User: A tryptophan sits in a loop at this site on Mycobacterium tuberculosis HigB1, a probable endoribonuclease. How does a nanobody approach it?

Target sequence: MPPPDPAAMGTWKFFRASVDGRPVFKKEFDKLPDQARAALIVLMQRYLVGDLAAGSIKPIRGDILELRWHEANNHFRVLFFRWGQHPVALTAFYKNQQKTPKTKIETALDRQKIWKRAFGDTPPI

Starting nanobody: EVQLVESGGGLVQPGGSLRLSCAASGRTSNLNNMAWYRQAPGKGRELVAGIIFEFYKKYADSVKGRFTISRDNAKNTLYLQMNSLRPEDTAVYYCAAAYNSRASASFLSEGDFDYWGQGTLVTVSS

The two are predicted to dock like this:
Amino acid sequence: MPPPDPAAMGTWKFFRASVDGRPVFKKEFDKLPDQARAALIVLMQRYLVGDLAAGSIKPIRGDILELRWHEANNHFRVLFFRWGQHPVALTAFYKNQQKTPKTKIETALDRQKIWKRAFGDTPPI
Amino acid sequence: EVQLVESGGGLVQPGGSLRLSCAASGRTSNLNNMAWYRQAPGKGRELVAGIIFEFYKKYADSVKGRFTISRDNAKNTLYLQMNSLRPEDTAVYYCAAAYNSRASASFLSEGDFDYWGQGTLVTVSS
């Protein structure tokens, strides 16, 4: 099998409510501390090539997955789903406990529906 | 393959401004991890600014507040807006790029970028 073509591989998409919508995910991500943002970016890159350590990704509810990083008791999360070969980052947040808040899960599920309505249930070919 | 071509360099007075451009051509899909490096004569090449996944931006401390990295995805062009230029900004400026799926864990080193332009000279002098 030839190696995957990086120009044709899936890549991260970032939530907005419409094609020309506001960059909602970016604004949430930018509120996180520098160290958490850098660590999460590294994990997003490793996800694309299947090079994540065990425990970096957890299923949450339905199709929603959680990308996880922490330092001491400070937990940083990105909730996402797979849209064909593209992971779509839905929300990013900090929490001071391990359990993912119900409100963040509900936000991710709502944004997944909005994304699919705006961009389709599957990506274009 | 990928080709990167820088432009916009030149001679400018201290306090002035320049906008550098880097046009990417070839197999540019998912080529969204990009950066500007610079190299002054007799010195090593250093990161100036980077942009990862089209939105995550990072700046060297020496240029924060003065330089702005940005990208026009439709034109596959990376920009560096340089304001309040100082003589110590004098250098050859290089554009660098990597695909989003690049497995390197760090965009803090030159080894994380697969493609490089040939550079554009910026001279800040009276």

Model: All structures and outcomes here are computed, with no experimental check. The binder's CDR2 sets Phe53 against that tryptophan, Trp12, and the target's Phe14, Ile41, Met44, Gln45 and Leu48. CDR1 and CDR3 both reach the target's N-terminal stretch. Each trial is compared with the reference, the best design so far.

User: What do F55I, S101L and A103S do?

Model: They are predicted to tighten binding, and become the reference. In CDR2, Ile55 keeps the old ring's contacts with target Phe14, Lys26 and Phe29 and adds Ile41. In CDR3, Leu101 trades target Met9 for a backbone hydrogen bond to Gln45, while Ser103 makes no lasting contact. No single mutation can be credited.

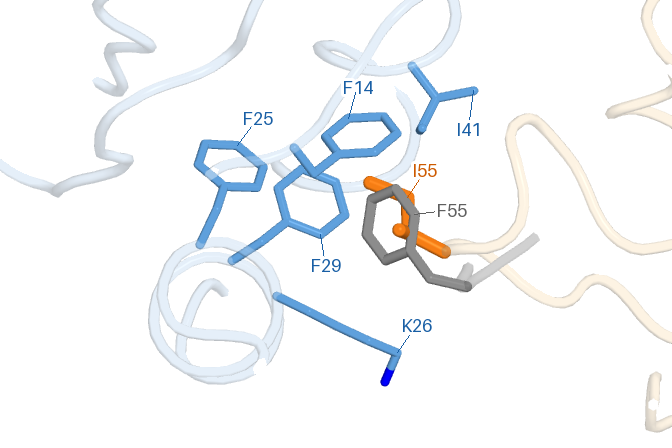
F55I, with the old side chain gray, the new orange, and target Phe14, Lys26, Phe29 and Ile41 blue. The close-ups each come from a single predicted structure, whose polar contacts are dashed; the text goes by what most predictions agree on, which may be fewer bonds.

User: And Y99I with S104K, in CDR3?

Model: Predicted binding is about the same, so the reference stays. Lys104 forms a salt bridge with target Asp51, where serine lay against Arg46, but Ile99 largely gives up tyrosine's packing against target Pro6 and Ala7. Gain and loss may cancel.

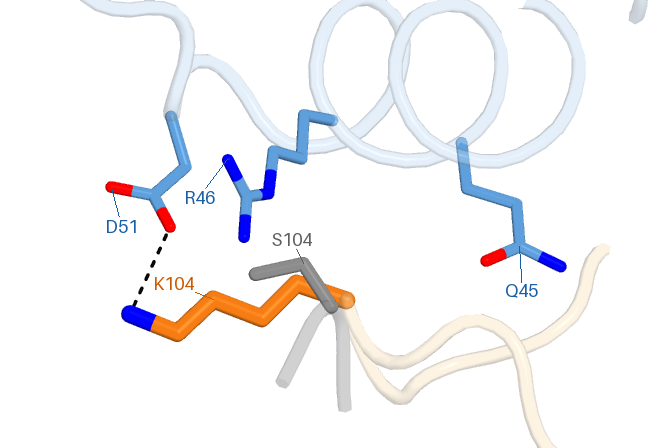
S104K beside target Gln45, Arg46 and Asp51.

User: What if S104K comes with N100R?

Model: That pair is computed to be slightly favorable and is kept. Binder Asn100 only grazed the surface, whereas arginine lies against target Met9 and Leu48 and hydrogen-bonds to the backbone of Gly10 and Leu48. Its long stem and polar tip plausibly suit this mixed patch. Binder Lys104 again pairs with target Asp51.

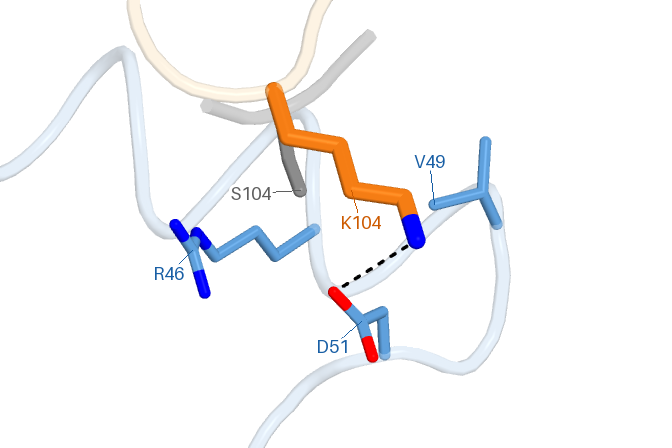
S104K beside target Arg46, Val49 and Asp51.

User: How about N30L, R100P and F107V?

Model: This design is predicted to bind more weakly and is dropped. In CDR1, Leu30 cannot make asparagine's hydrogen bonds to target Lys13 and the Ala7 backbone. Binder Pro100 loses arginine's hydrogen bonds, Val107 retains little of phenylalanine's packing along the target helix, and the nanobody shifts position.

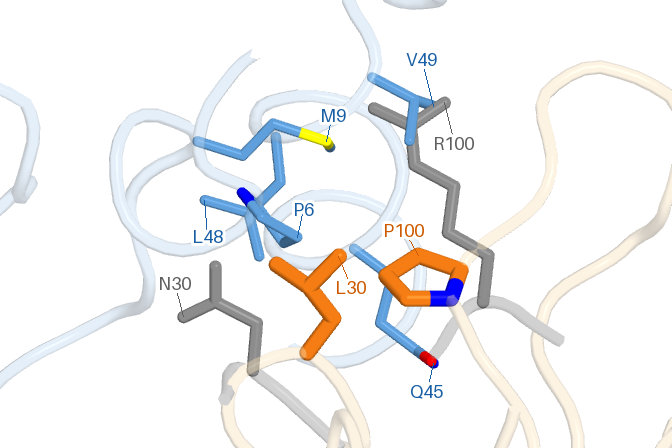
N30L and R100P near target Pro6, Met9, Leu48 and Val49, with the old binder overlaid on the new pose.

User: What about R102K and A105S?

Model: They are computed to be roughly neutral, and the reference stands. Before and after, these CDR3 positions merely brush the target, 102 at Gln45 and 105 at Val42 and Arg46.

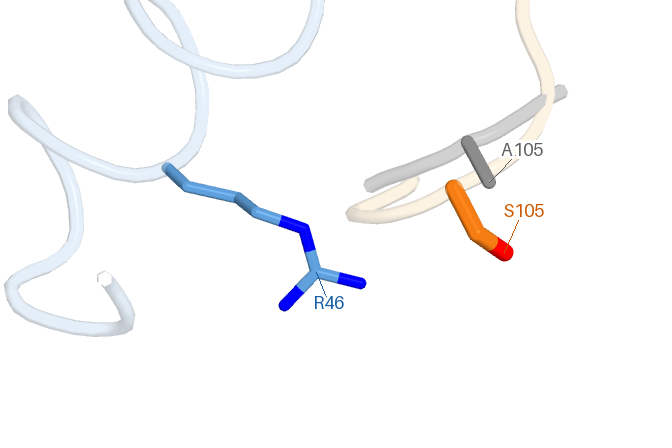
A105S near target Arg46.

User: And R102K with S106L?

Model: Tighter binding is predicted, and both carry forward. Binder Ser106 had no stable partner, but leucine covers Ile41, Val42 and Gln45 on the target helix, taking over from binder Phe107. Since R102K changed little in the previous trial, leucine's fit to this largely hydrophobic patch is the likelier cause.

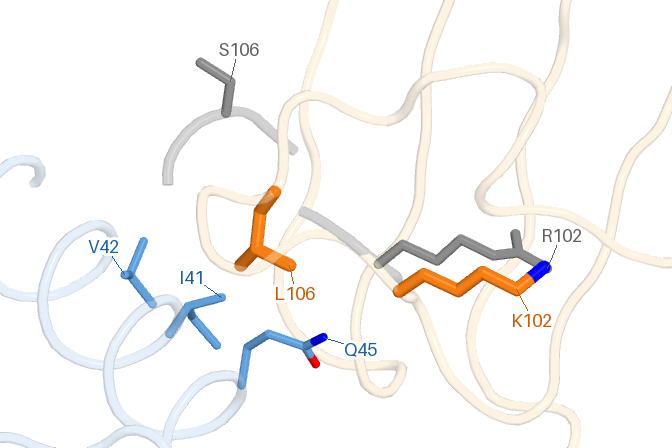
S106L and R102K with target Ile41, Val42 and Gln45.

User: What comes of I55F, R100V and K104S?

Model: The set is computed to be unfavorable and is discarded. Binder Val100 finds hydrophobic contacts but loses the hydrogen bond to target Gly10, and Ser104 forfeits the salt bridge. Binder Phe55 also misses target Phe25 and Ile41, which isoleucine touches in the reference.

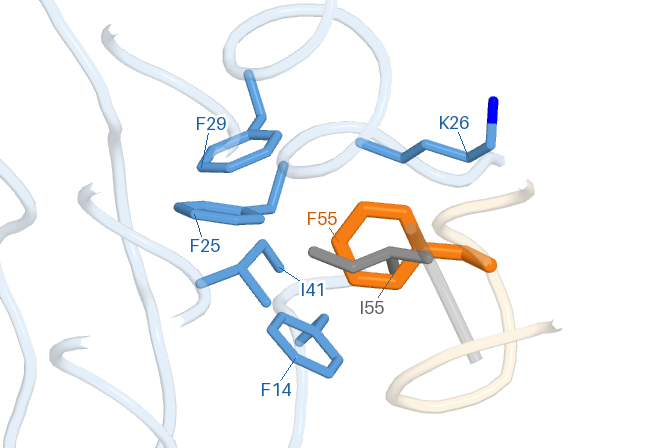
I55F among target Phe14, Phe25, Lys26, Phe29 and Ile41.

User: How do K57T and S109G fare?

Model: Predicted binding hardly changes, so neither is kept. These positions, in CDR2 and CDR3, make no persistent target contact in either form.

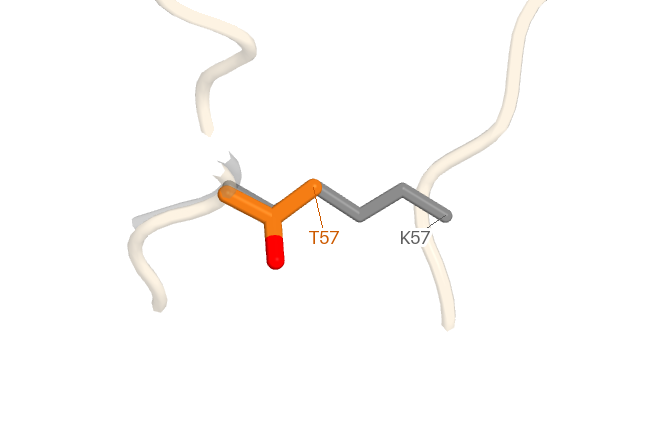
K57T, with no target residue close enough to draw.

User: What about Y56M, R100Y and K102N?

Model: This variant is predicted to bind far more weakly, leaving the reference in place. Binder Met56 touches target Arg37, Ala38 and Ile41 just as tyrosine did, and Asn102 loses only a glancing contact. Binder Tyr100 lacks the bond to target Gly10, and hydrogen bonds from binder Asn30 and Ser103 also disappear, so lost polar contacts may contribute.

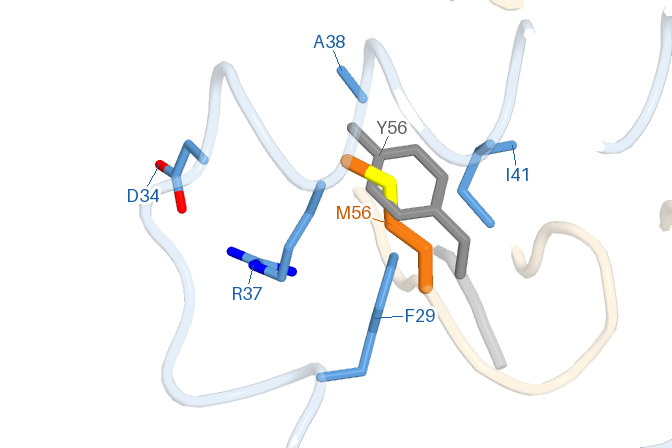
Y56M beside target Asp34, Arg37, Ala38 and Ile41.

User: And E54D, K57T and F107V?

Model: Slightly tighter binding is predicted, making this the reference. None of the new residues holds a target contact, and binder Phe107 had already left the interface. Binder Lys104 gains packing against target Val49, but the contacts offer no clear explanation.

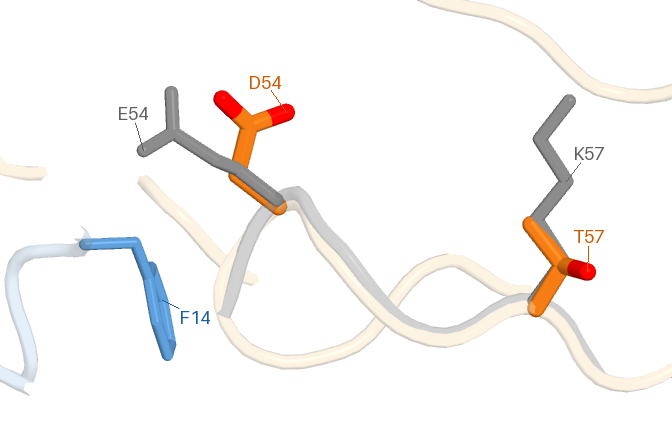
E54D and K57T with target Phe14.

User: What do F53L and R100F give?

Model: They are computed to be unfavorable and are not retained. The binder's smaller Leu53 still meets the target helix but no longer reaches Trp12, Phe14 or Leu48. Binder Phe100 lies against hydrophobic neighbors, yet its ring cannot replace arginine's hydrogen bonds to the target backbone.

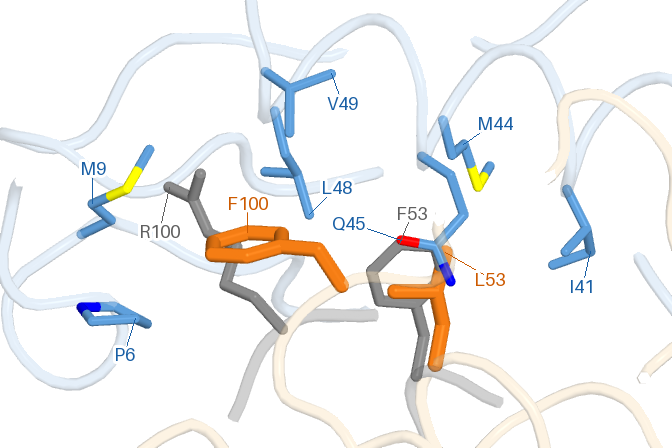
F53L and R100F with target Met9, Ile41, Met44, Gln45 and Leu48.

User: What happens with I55F, R100N and L101S?

Model: Much weaker binding is predicted, so the reference holds. Binder Asn100 touches only target Gln45, giving up arginine's contacts, and the backbone hydrogen bonds from binder positions 101 and 103 to Gln45 vanish. Binder Phe55 keeps all of isoleucine's partners, so the evident losses lie mainly in CDR3.

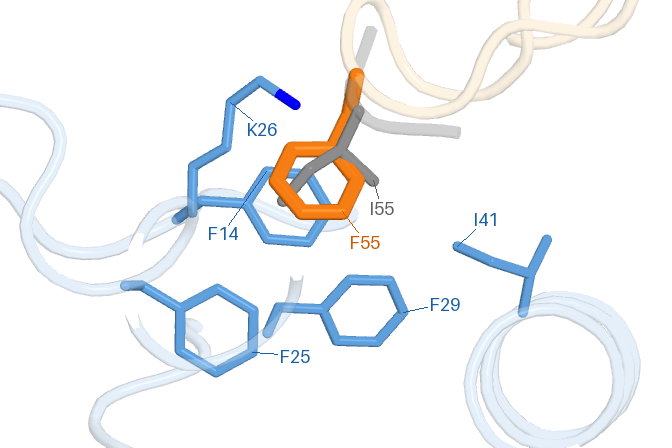
I55F with target Phe14, Phe25, Lys26, Phe29 and Ile41.

User: And I55F with A98G and K104S?

Model: The combination is computed to be strongly unfavorable and is set aside. Binder Ser104 loses the salt bridge to target Asp51, Phe55 loses target Phe25, and the nanobody settles differently. Binder Gly98 makes no steady contact, though it might loosen CDR3.

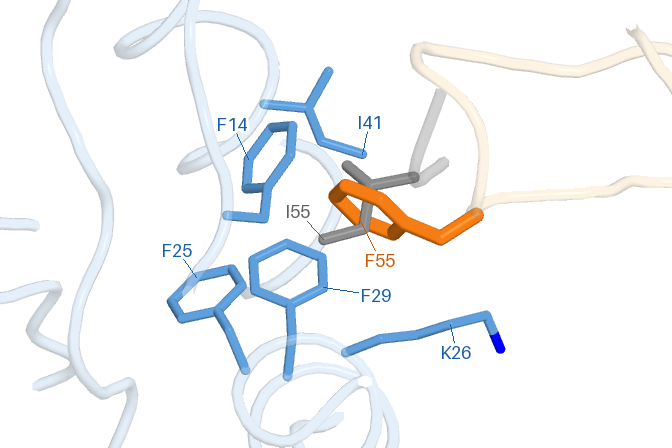
I55F near target Phe14, Phe25, Lys26, Phe29 and Ile41.

User: How about N30E, I55F and L106M?

Model: These are predicted to weaken binding and are left out. Binder Glu30 forms a salt bridge with target Lys13 but gives up Ala7 and Thr11. Binder Phe55 and Met106 keep their predecessors' partners, while Tyr56 loses some packing and Arg100 its bond to target Gly10.

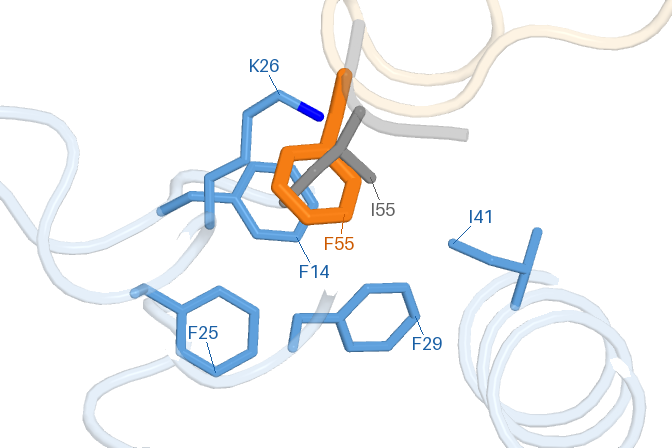
I55F alongside target Phe14, Phe25, Lys26, Phe29 and Ile41.

User: Which design is best overall, and what does this target want?

Model: The reference reached with E54D, K57T and F107V is predicted to bind far more tightly than the start, with a confidently modelled interface. It also carries F55I, N100R, S101L, R102K, A103S, S104K and S106L.

Final nanobody: EVQLVESGGGLVQPGGSLRLSCAASGRTSNLNNMAWYRQAPGKGRELVAGIIFDIYTKYADSVKGRFTISRDNAKNTLYLQMNSLRPEDTAVYYCAAAYRLKSKALVLSEGDFDYWGQGTLVTVSS

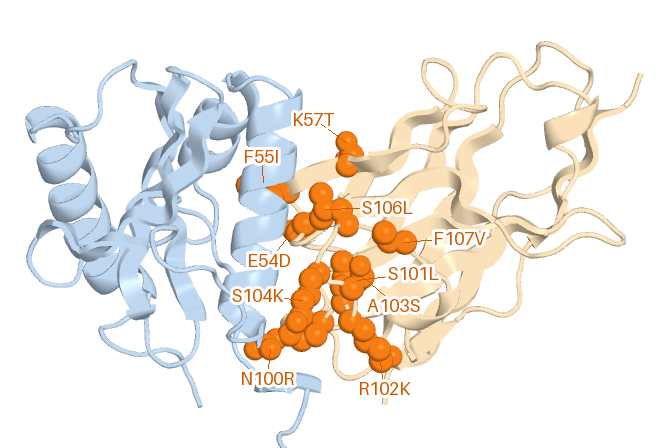
The final complex, with the target pale blue, the binder pale orange and side chains changed from the start as orange spheres.

The predictions favor a hydrophobic center: aromatic binder Phe53 against target Trp12 and Phe14, branched Ile55 against target Phe25 and Phe29, and binder Ile52, Tyr56 and Leu106 around target Ile41. Around it, they favor polar anchors: binder Arg100 and Asn30 bonding to the target backbone, Lys104 and Arg27 pairing with target Asp51 and Asp5 respectively, and the CDR3 backbone bonding to target Gln45.

They disfavor designs that shrink binder Phe53, restore phenylalanine at 55, replace Asn30 or Arg100, or remove the charge at 104. Because these mutations always come with others, each preference remains an inference.